# Editing a nanobody against a YqcC family protein

The target was a YqcC family protein from Sedimenticola.

Target sequence: MGRRNEVDRLVQEMEHEMRLLGIWSSIPPSAEALASEFPFCYDTLQFDQWLQWVFLPRIHAVLDAGAALPAASDIAPLAEVWFIEQEMAQEAARLVGLIRRFDQVISGQ

Starting nanobody, numbered sequentially along the chain: QVQLQESGGGLVQPGGSLRLSCAASGTIIRDNNMGWYRQAPGKERELVASIYSGDVIRYAESVEGRFTISRDNVKNTLYLQMNSLKPEDTAMYYCRDVANRSWGQGTQVTVSS

The two are predicted to dock like this:
């Protein structure tokens, strides 16, 4: 019970941070971009788009359905690199911390 | 062209106060994510205080309770009120417009007896 509740809180806080940082968009990517078979849709999406339009909806759907959480997660390294490239590493430190905590909760219990 | 000009630095004794200003031109700062950063000798530049859209404010733990960020939207100017200054606050202080990825030139703050 606590693990799923913590995941739910983490994903809600991620959305809040994305909105605060100004990286939450109202314009979705194309259906073709979202259908990428590459990890993180790296060929069609930027990291913030993948987080908003692929990752968060998937976790919400898992939580809503009572389905099993993923067995492993390793998103934080990509997030760290991406925010350095965006020159936002310090501003995004809380969001990266939430993502790292999500990885820990999913992978290490 | 976005330009940010910091002022208000100087030499002050421990426990003293300074108010930094950052006059902005070429952008309207009202809704921009803005920040104050500092760089001490031999250290990396660090975020000190942020003001976000909707005037949500965050501080580094080391300055919380002592520093206050604010903006005057009529003057298009960002401020950092620094109270209870300590020698470890000695640094070059920079204003940043995060939305435009723009930096000011910096103003030196030195806290020494």

All structures and binding outcomes here were computed, and none was measured.

## 1. Arg58 to Lys

Assessed with Arg58 to Lys in CDR2, the binder was predicted to greatly underperform the running best, the starting design. Arg58 had formed a salt bridge with target Glu17 while lying near the like-charged target Arg94. The variant could not be placed reliably. Lysine keeps the charge, so arginine's reach or its broad, hydrogen-bonding guanidinium group may have mattered.

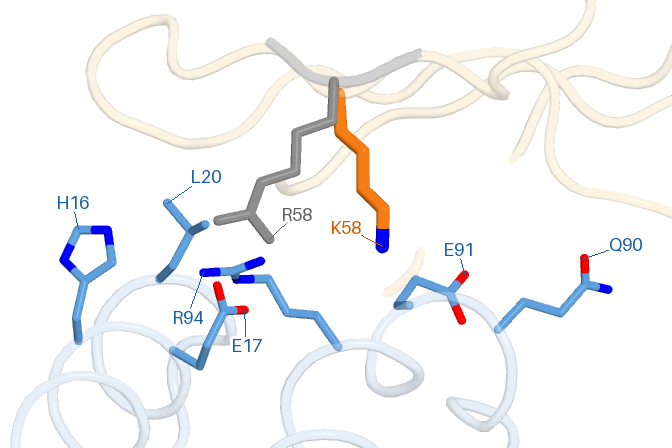
Arg58 to Lys, laid onto the earlier pose near target Glu17 and Arg94, with the old side chain gray, the new one orange and target residues blue. Here and below, any dashes link polar atoms that lie close in one sampled model; the text counts only contacts that most of the models share.

## 2. Asn33 to Gly, Tyr52 to Phe, Ala99 to Gly

Computed against the running best, these edits were strongly negative for binding. Binder Asn33 in CDR1 had hydrogen-bonded to the backbone of target Leu20, and Tyr52 in CDR2 had rested against the same leucine. Ala99 in CDR3 had no lasting contact. The variant lacked Asn33's amide and Tyr52's hydroxyl, but its position was uncertain and no single edit could be blamed.

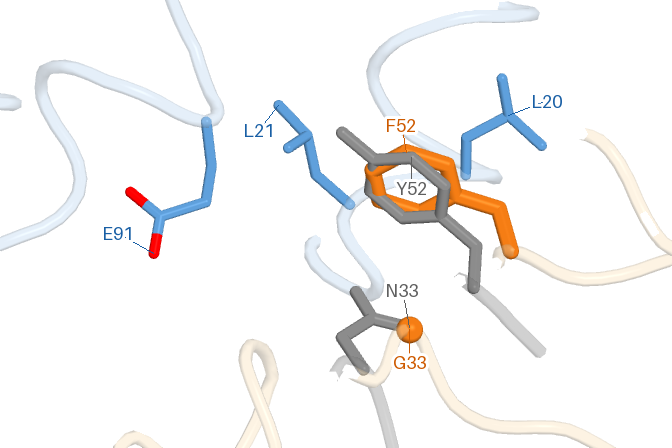
Tyr52 to Phe and Asn33 to Gly, with target Leu20, Leu21 and Glu91.

## 3. Tyr52 to Asn, Arg58 to Lys, Val98 to Leu

With these edits, predicted affinity fell sharply. The binder lost the aromatic ring beside target Leu20 and gained bulk where Val98, in CDR3, had lain against target Glu91. No dependable arrangement emerged. Lys58 had already been costly alone, so this said little about the other edits.

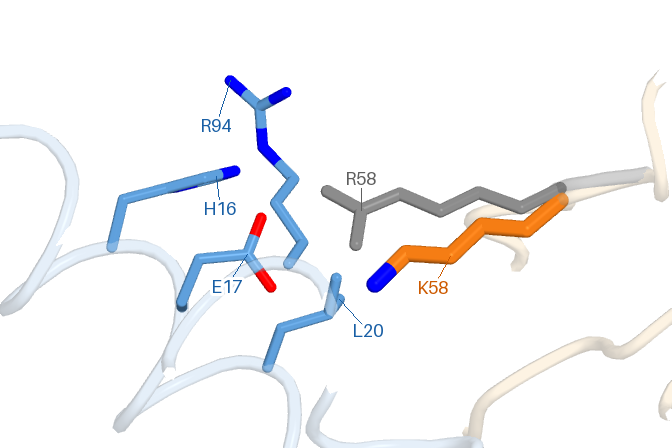
Arg58 to Lys, overlaid on the earlier pose with target His16, Glu17, Leu20 and Arg94.

## 4. Tyr52 to Arg, Val56 to Ala, Val98 to Ala

The binder carrying these edits fell far short of the running best in modelled binding. Its Tyr52 and Val56, both in CDR2, had nestled against target Leu20, and Val98 against target Glu91. A charge beside the leucine or the loss of nonpolar surface could have hurt, but the unresolved binding geometry could not distinguish them.

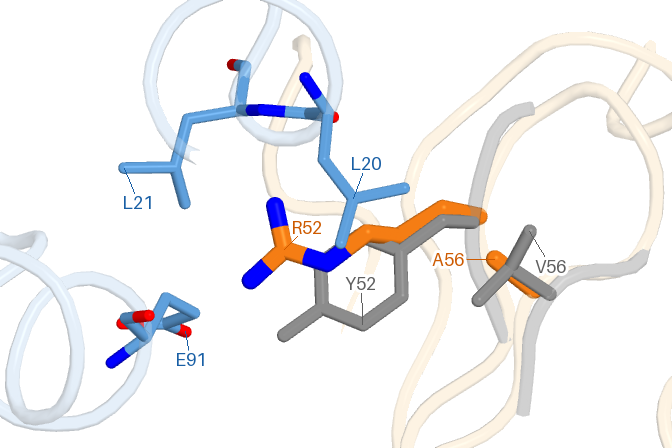
Tyr52 to Arg and Val56 to Ala, overlaid on the earlier pose with target Leu20, Leu21 and Glu91.

## 5. Tyr52 to Phe, Arg58 to His, Arg101 to Asn

When these edits were applied, binding was expected to weaken greatly. The complex was poorly defined. Histidine is shorter than arginine and mostly neutral, a doubtful partner for target Glu17. The binder also gave up Tyr52's hydroxyl and the CDR3 residue Arg101, which had hydrogen-bonded to target Gln86. Their separate effects remained unknown.

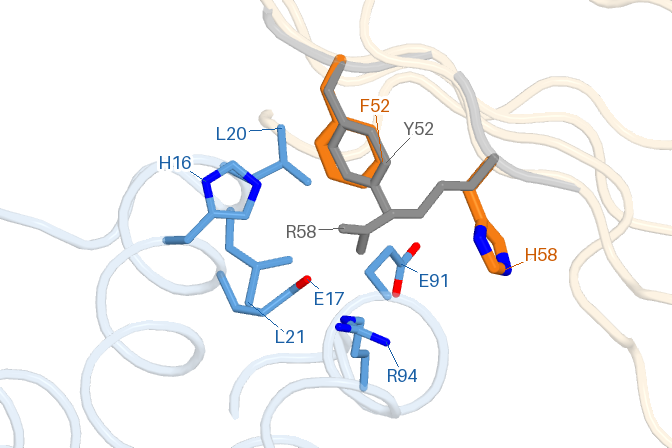
Arg58 to His and Tyr52 to Phe, overlaid on the earlier pose with target Glu17, Leu20 and Arg94.

## 6. Ser53 to Val, Ile57 to Thr, Ala99 to Gly

Placed in the running best, these edits seemed favorable to predicted binding, and all were carried forward. Binder Ser53 in CDR2 had only grazed target Leu20, and Val53 made no persistent contact. Positions 57 in CDR2 and 99 in CDR3 had none before or after. The contacts did not explain the gain. A change in loop shape or flexibility was possible, but no edit could be credited individually.

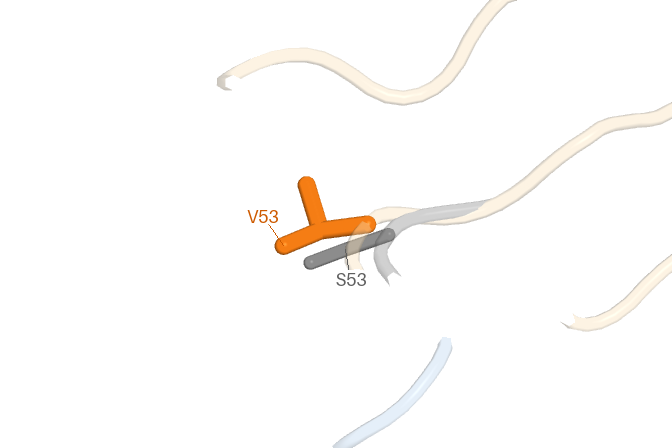
Ser53 to Val, with no target residue close enough to be drawn.

## 7. Asn33 to Gly

Assessed with Asn33 to Gly alone, the binder was predicted to perform far below the new running best. The hydrogen bond to the backbone of target Leu20 disappeared, and glycine, having no side chain, put nothing in its place. Binder Arg101 gained close contact with target Gln86, which evidently did not compensate. The asparagine's bond probably helped anchor CDR1.

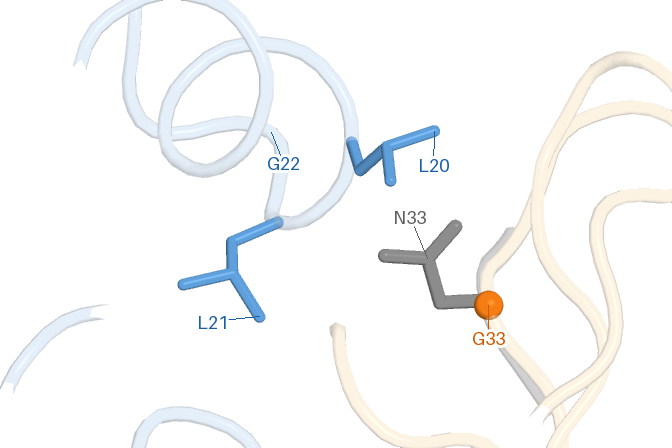
Asn33 to Gly, with target Leu20, Leu21 and Gly22.

## 8. Val98 to Leu

Computed against the running best, Val98 to Leu was strongly negative for binding. Like the valine, Leu98 lay against target Glu91, and the binder's framework Leu47 now touched that glutamate too. These contacts did not account for the loss. The longer leucine may have crowded the site, or the loop may have preferred valine's compact, β-branched shape.

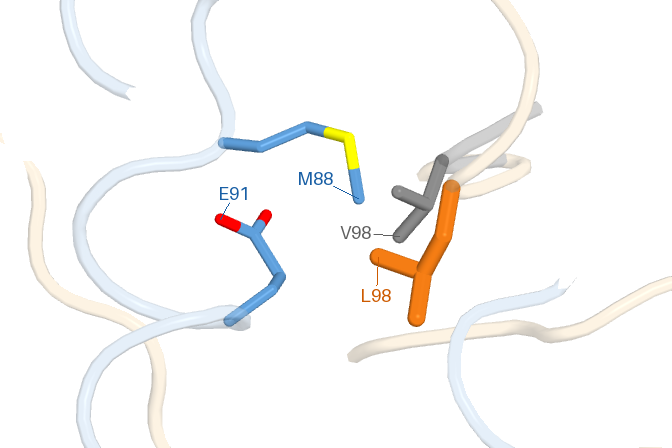
Val98 to Leu, with target Met88 and Glu91.

## 9. Val56 to Thr, Val98 to Asn, Gly99 to Ala

With these edits, modelled affinity dropped steeply. Polar side chains replaced the binder valines that had touched target Leu20 and Glu91, and position 99 reverted to its starting alanine. No trustworthy placement was found. The result was consistent with position 98 preferring valine, but did not isolate that effect.

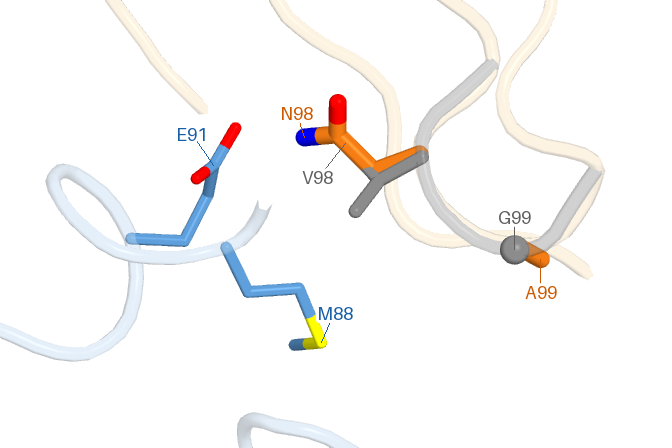
Val98 to Asn and Gly99 to Ala, overlaid on the earlier pose with target Met88 and Glu91.

## 10. Arg58 to Gln

The binder carrying Arg58 to Gln trailed the running best by a wide margin in predicted binding. How it met the target was unclear. Glutamine removes any repulsion from target Arg94, but cannot form the salt bridge with target Glu17. Together with the lysine result, this suggested a need for both arginine's charge and its geometry.

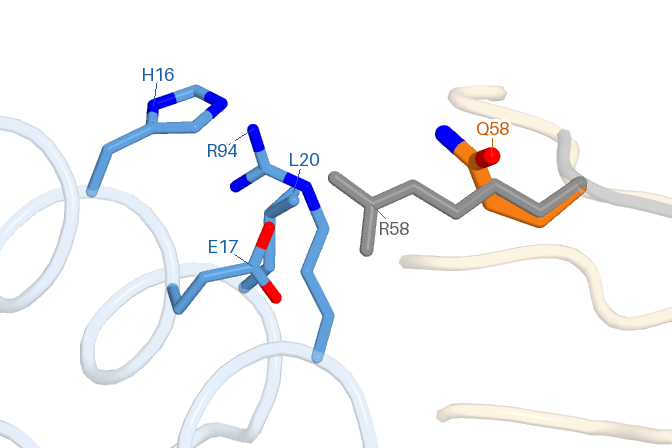
Arg58 to Gln, overlaid on the earlier pose with target His16, Glu17, Leu20 and Arg94.

## 11. Val56 to Ser

When Val56 to Ser was applied, binding was expected to strengthen, and the variant became the running best. Binder Val56 had pressed against target Leu20, whereas Ser56 merely brushed it, so added contact did not explain the gain. A small polar residue may have suited the loop or its solvent exposure better. Alanine and threonine had appeared here only alongside other edits, allowing no clean comparison.

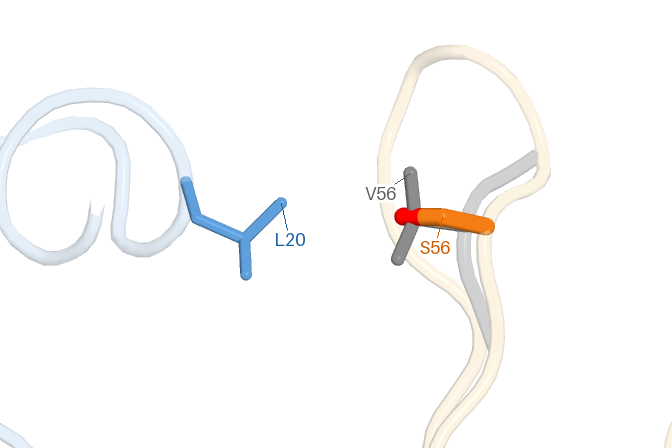
Val56 to Ser, with target Leu20.

## 12. Ile29 to Leu, Ser56 to Thr, Arg101 to Tyr

Placed in the running best, these edits seemed highly unfavorable to predicted binding. Binder Ile29 in CDR1 had no regular contact, and Ser56 only skimmed target Leu20. Arg101 by now hydrogen-bonded to the backbone of target Gln86 and leaned on target Met88. A rigid tyrosine might not reproduce both roles, but the variant's uncertain orientation and combined edits left the cause open.

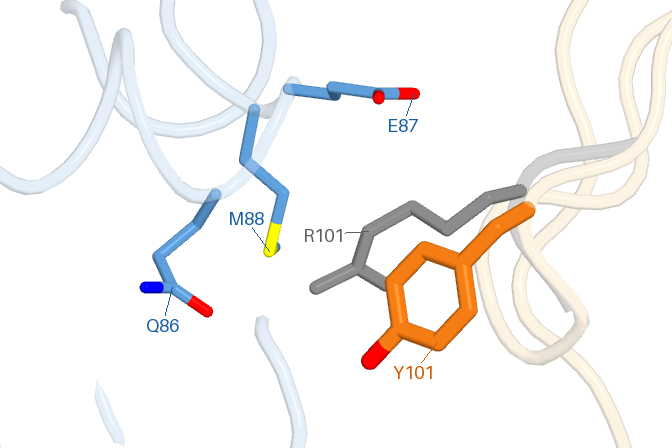
Arg101 to Tyr, overlaid on the earlier pose with target Gln86, Glu87 and Met88.

## 13. Asn33 to Gly

Assessed with Asn33 to Gly, now alongside Ser56, the binder was again predicted to greatly underperform the running best. This time it could not be positioned with confidence. The repeated loss supported an anchoring role for the hydrogen bond to target Leu20's backbone.

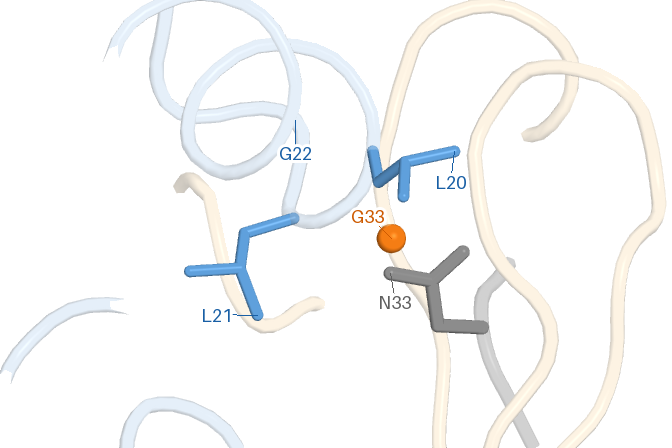
Asn33 to Gly, with target Leu20, Leu21 and Gly22.

## 14. Asn33 to Ser, Arg58 to Ile, Arg101 to His

Computed against the running best, these edits were heavily negative for binding. No clear binding mode emerged. Serine may have been too short to reach target Leu20's backbone, isoleucine could not pair with target Glu17, and histidine lacked arginine's reach toward target Gln86 and Met88. Any of these could have contributed.

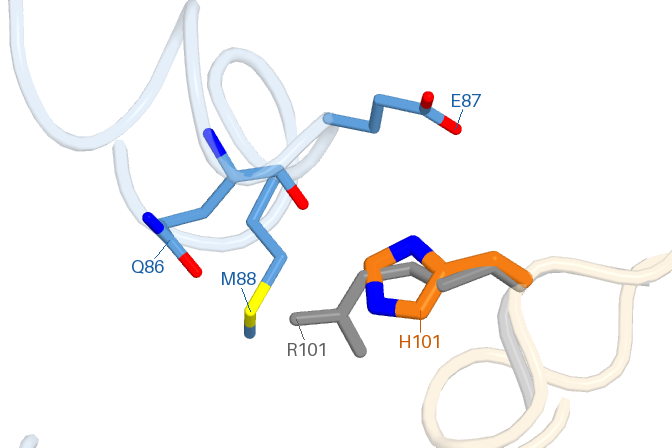
Arg101 to His, overlaid on the earlier pose with target Gln86, Glu87 and Met88.

## 15. Asn33 to Arg, Tyr52 to His, Arg96 to Leu

With these edits, predicted affinity fell a long way. Binder Arg96 in CDR3 had formed salt bridges with target Glu87 and Glu91 and hydrogen-bonded to Glu87's backbone, none of which a leucine side chain can do. Both Asn33 and Tyr52, the binder's main partners for target Leu20, changed too. The model settled on no reliable complex, and the loss could not be apportioned.

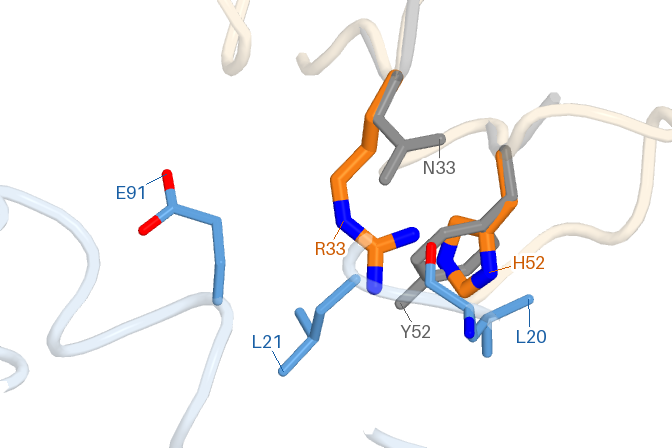
Asn33 to Arg and Tyr52 to His, overlaid on the earlier pose with target Leu20, Leu21 and Glu91.

## 16. Val98 to Leu

The binder carrying Val98 to Leu, now alongside Ser56, lagged far behind the running best in modelled binding. Val98 had fitted against target Glu91, but this time the leucine variant could not be placed dependably. The repeated loss suggested that shape mattered here beyond simple hydrophobicity.

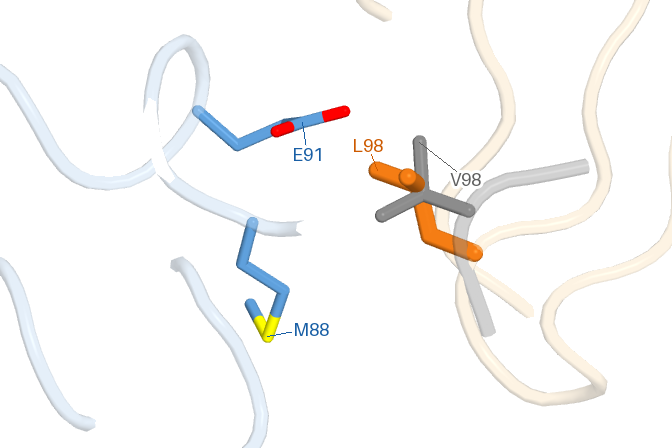
Val98 to Leu, with target Met88 and Glu91.

## The overall best and what the target wants

The overall best was variant 11, carrying Ser53 to Val, Val56 to Ser, Ile57 to Thr and Ala99 to Gly. It was predicted to bind far better than the starting design, with moderate confidence in its interface.

Final sequence: QVQLQESGGGLVQPGGSLRLSCAASGTIIRDNNMGWYRQAPGKERELVASIYVGDSTRYAESVEGRFTISRDNVKNTLYLQMNSLKPEDTAMYYCRDVGNRSWGQGTQVTVSS

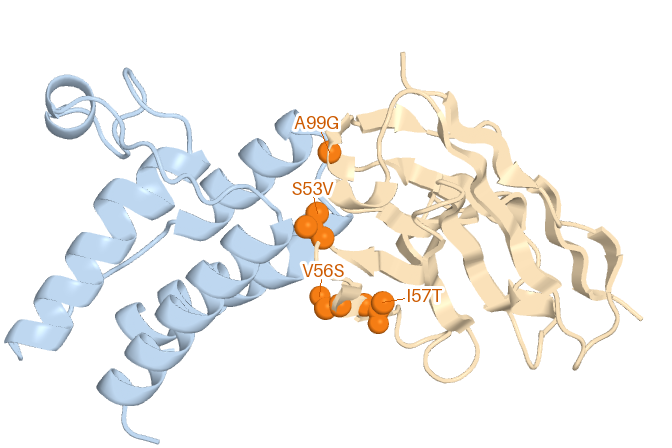
The whole final complex, with the target pale blue, the binder pale orange and side chains that differ from the start as orange spheres.

The predictions favored keeping the central contacts and adjusting residues at their margins. The clearest preferences, from single edits, were for binder Arg58 paired with helical target Glu17, Asn33's amide at the backbone of target Leu20, and compact Val98 against target Glu91. Small, polar serine was preferred to valine at binder position 56.

The modelled interface also used aromatic Tyr52 against target Leu20, positively charged Arg96 at the target's acidic Glu87 and Glu91, and long, hydrogen-bonding Arg101 at target Gln86 and Met88. These binder positions were edited only in combinations, so their individual requirements were less certain. In the unedited framework, Tyr37 hydrogen-bonded to and rested on target Glu91, while Arg45 and Leu47 held target Gln90 through backbone hydrogen bonds, with Leu47 also lying against it.

The predictions argued against removing the side chain at binder position 33, enlarging Val98 to leucine, or replacing Arg58, even with lysine.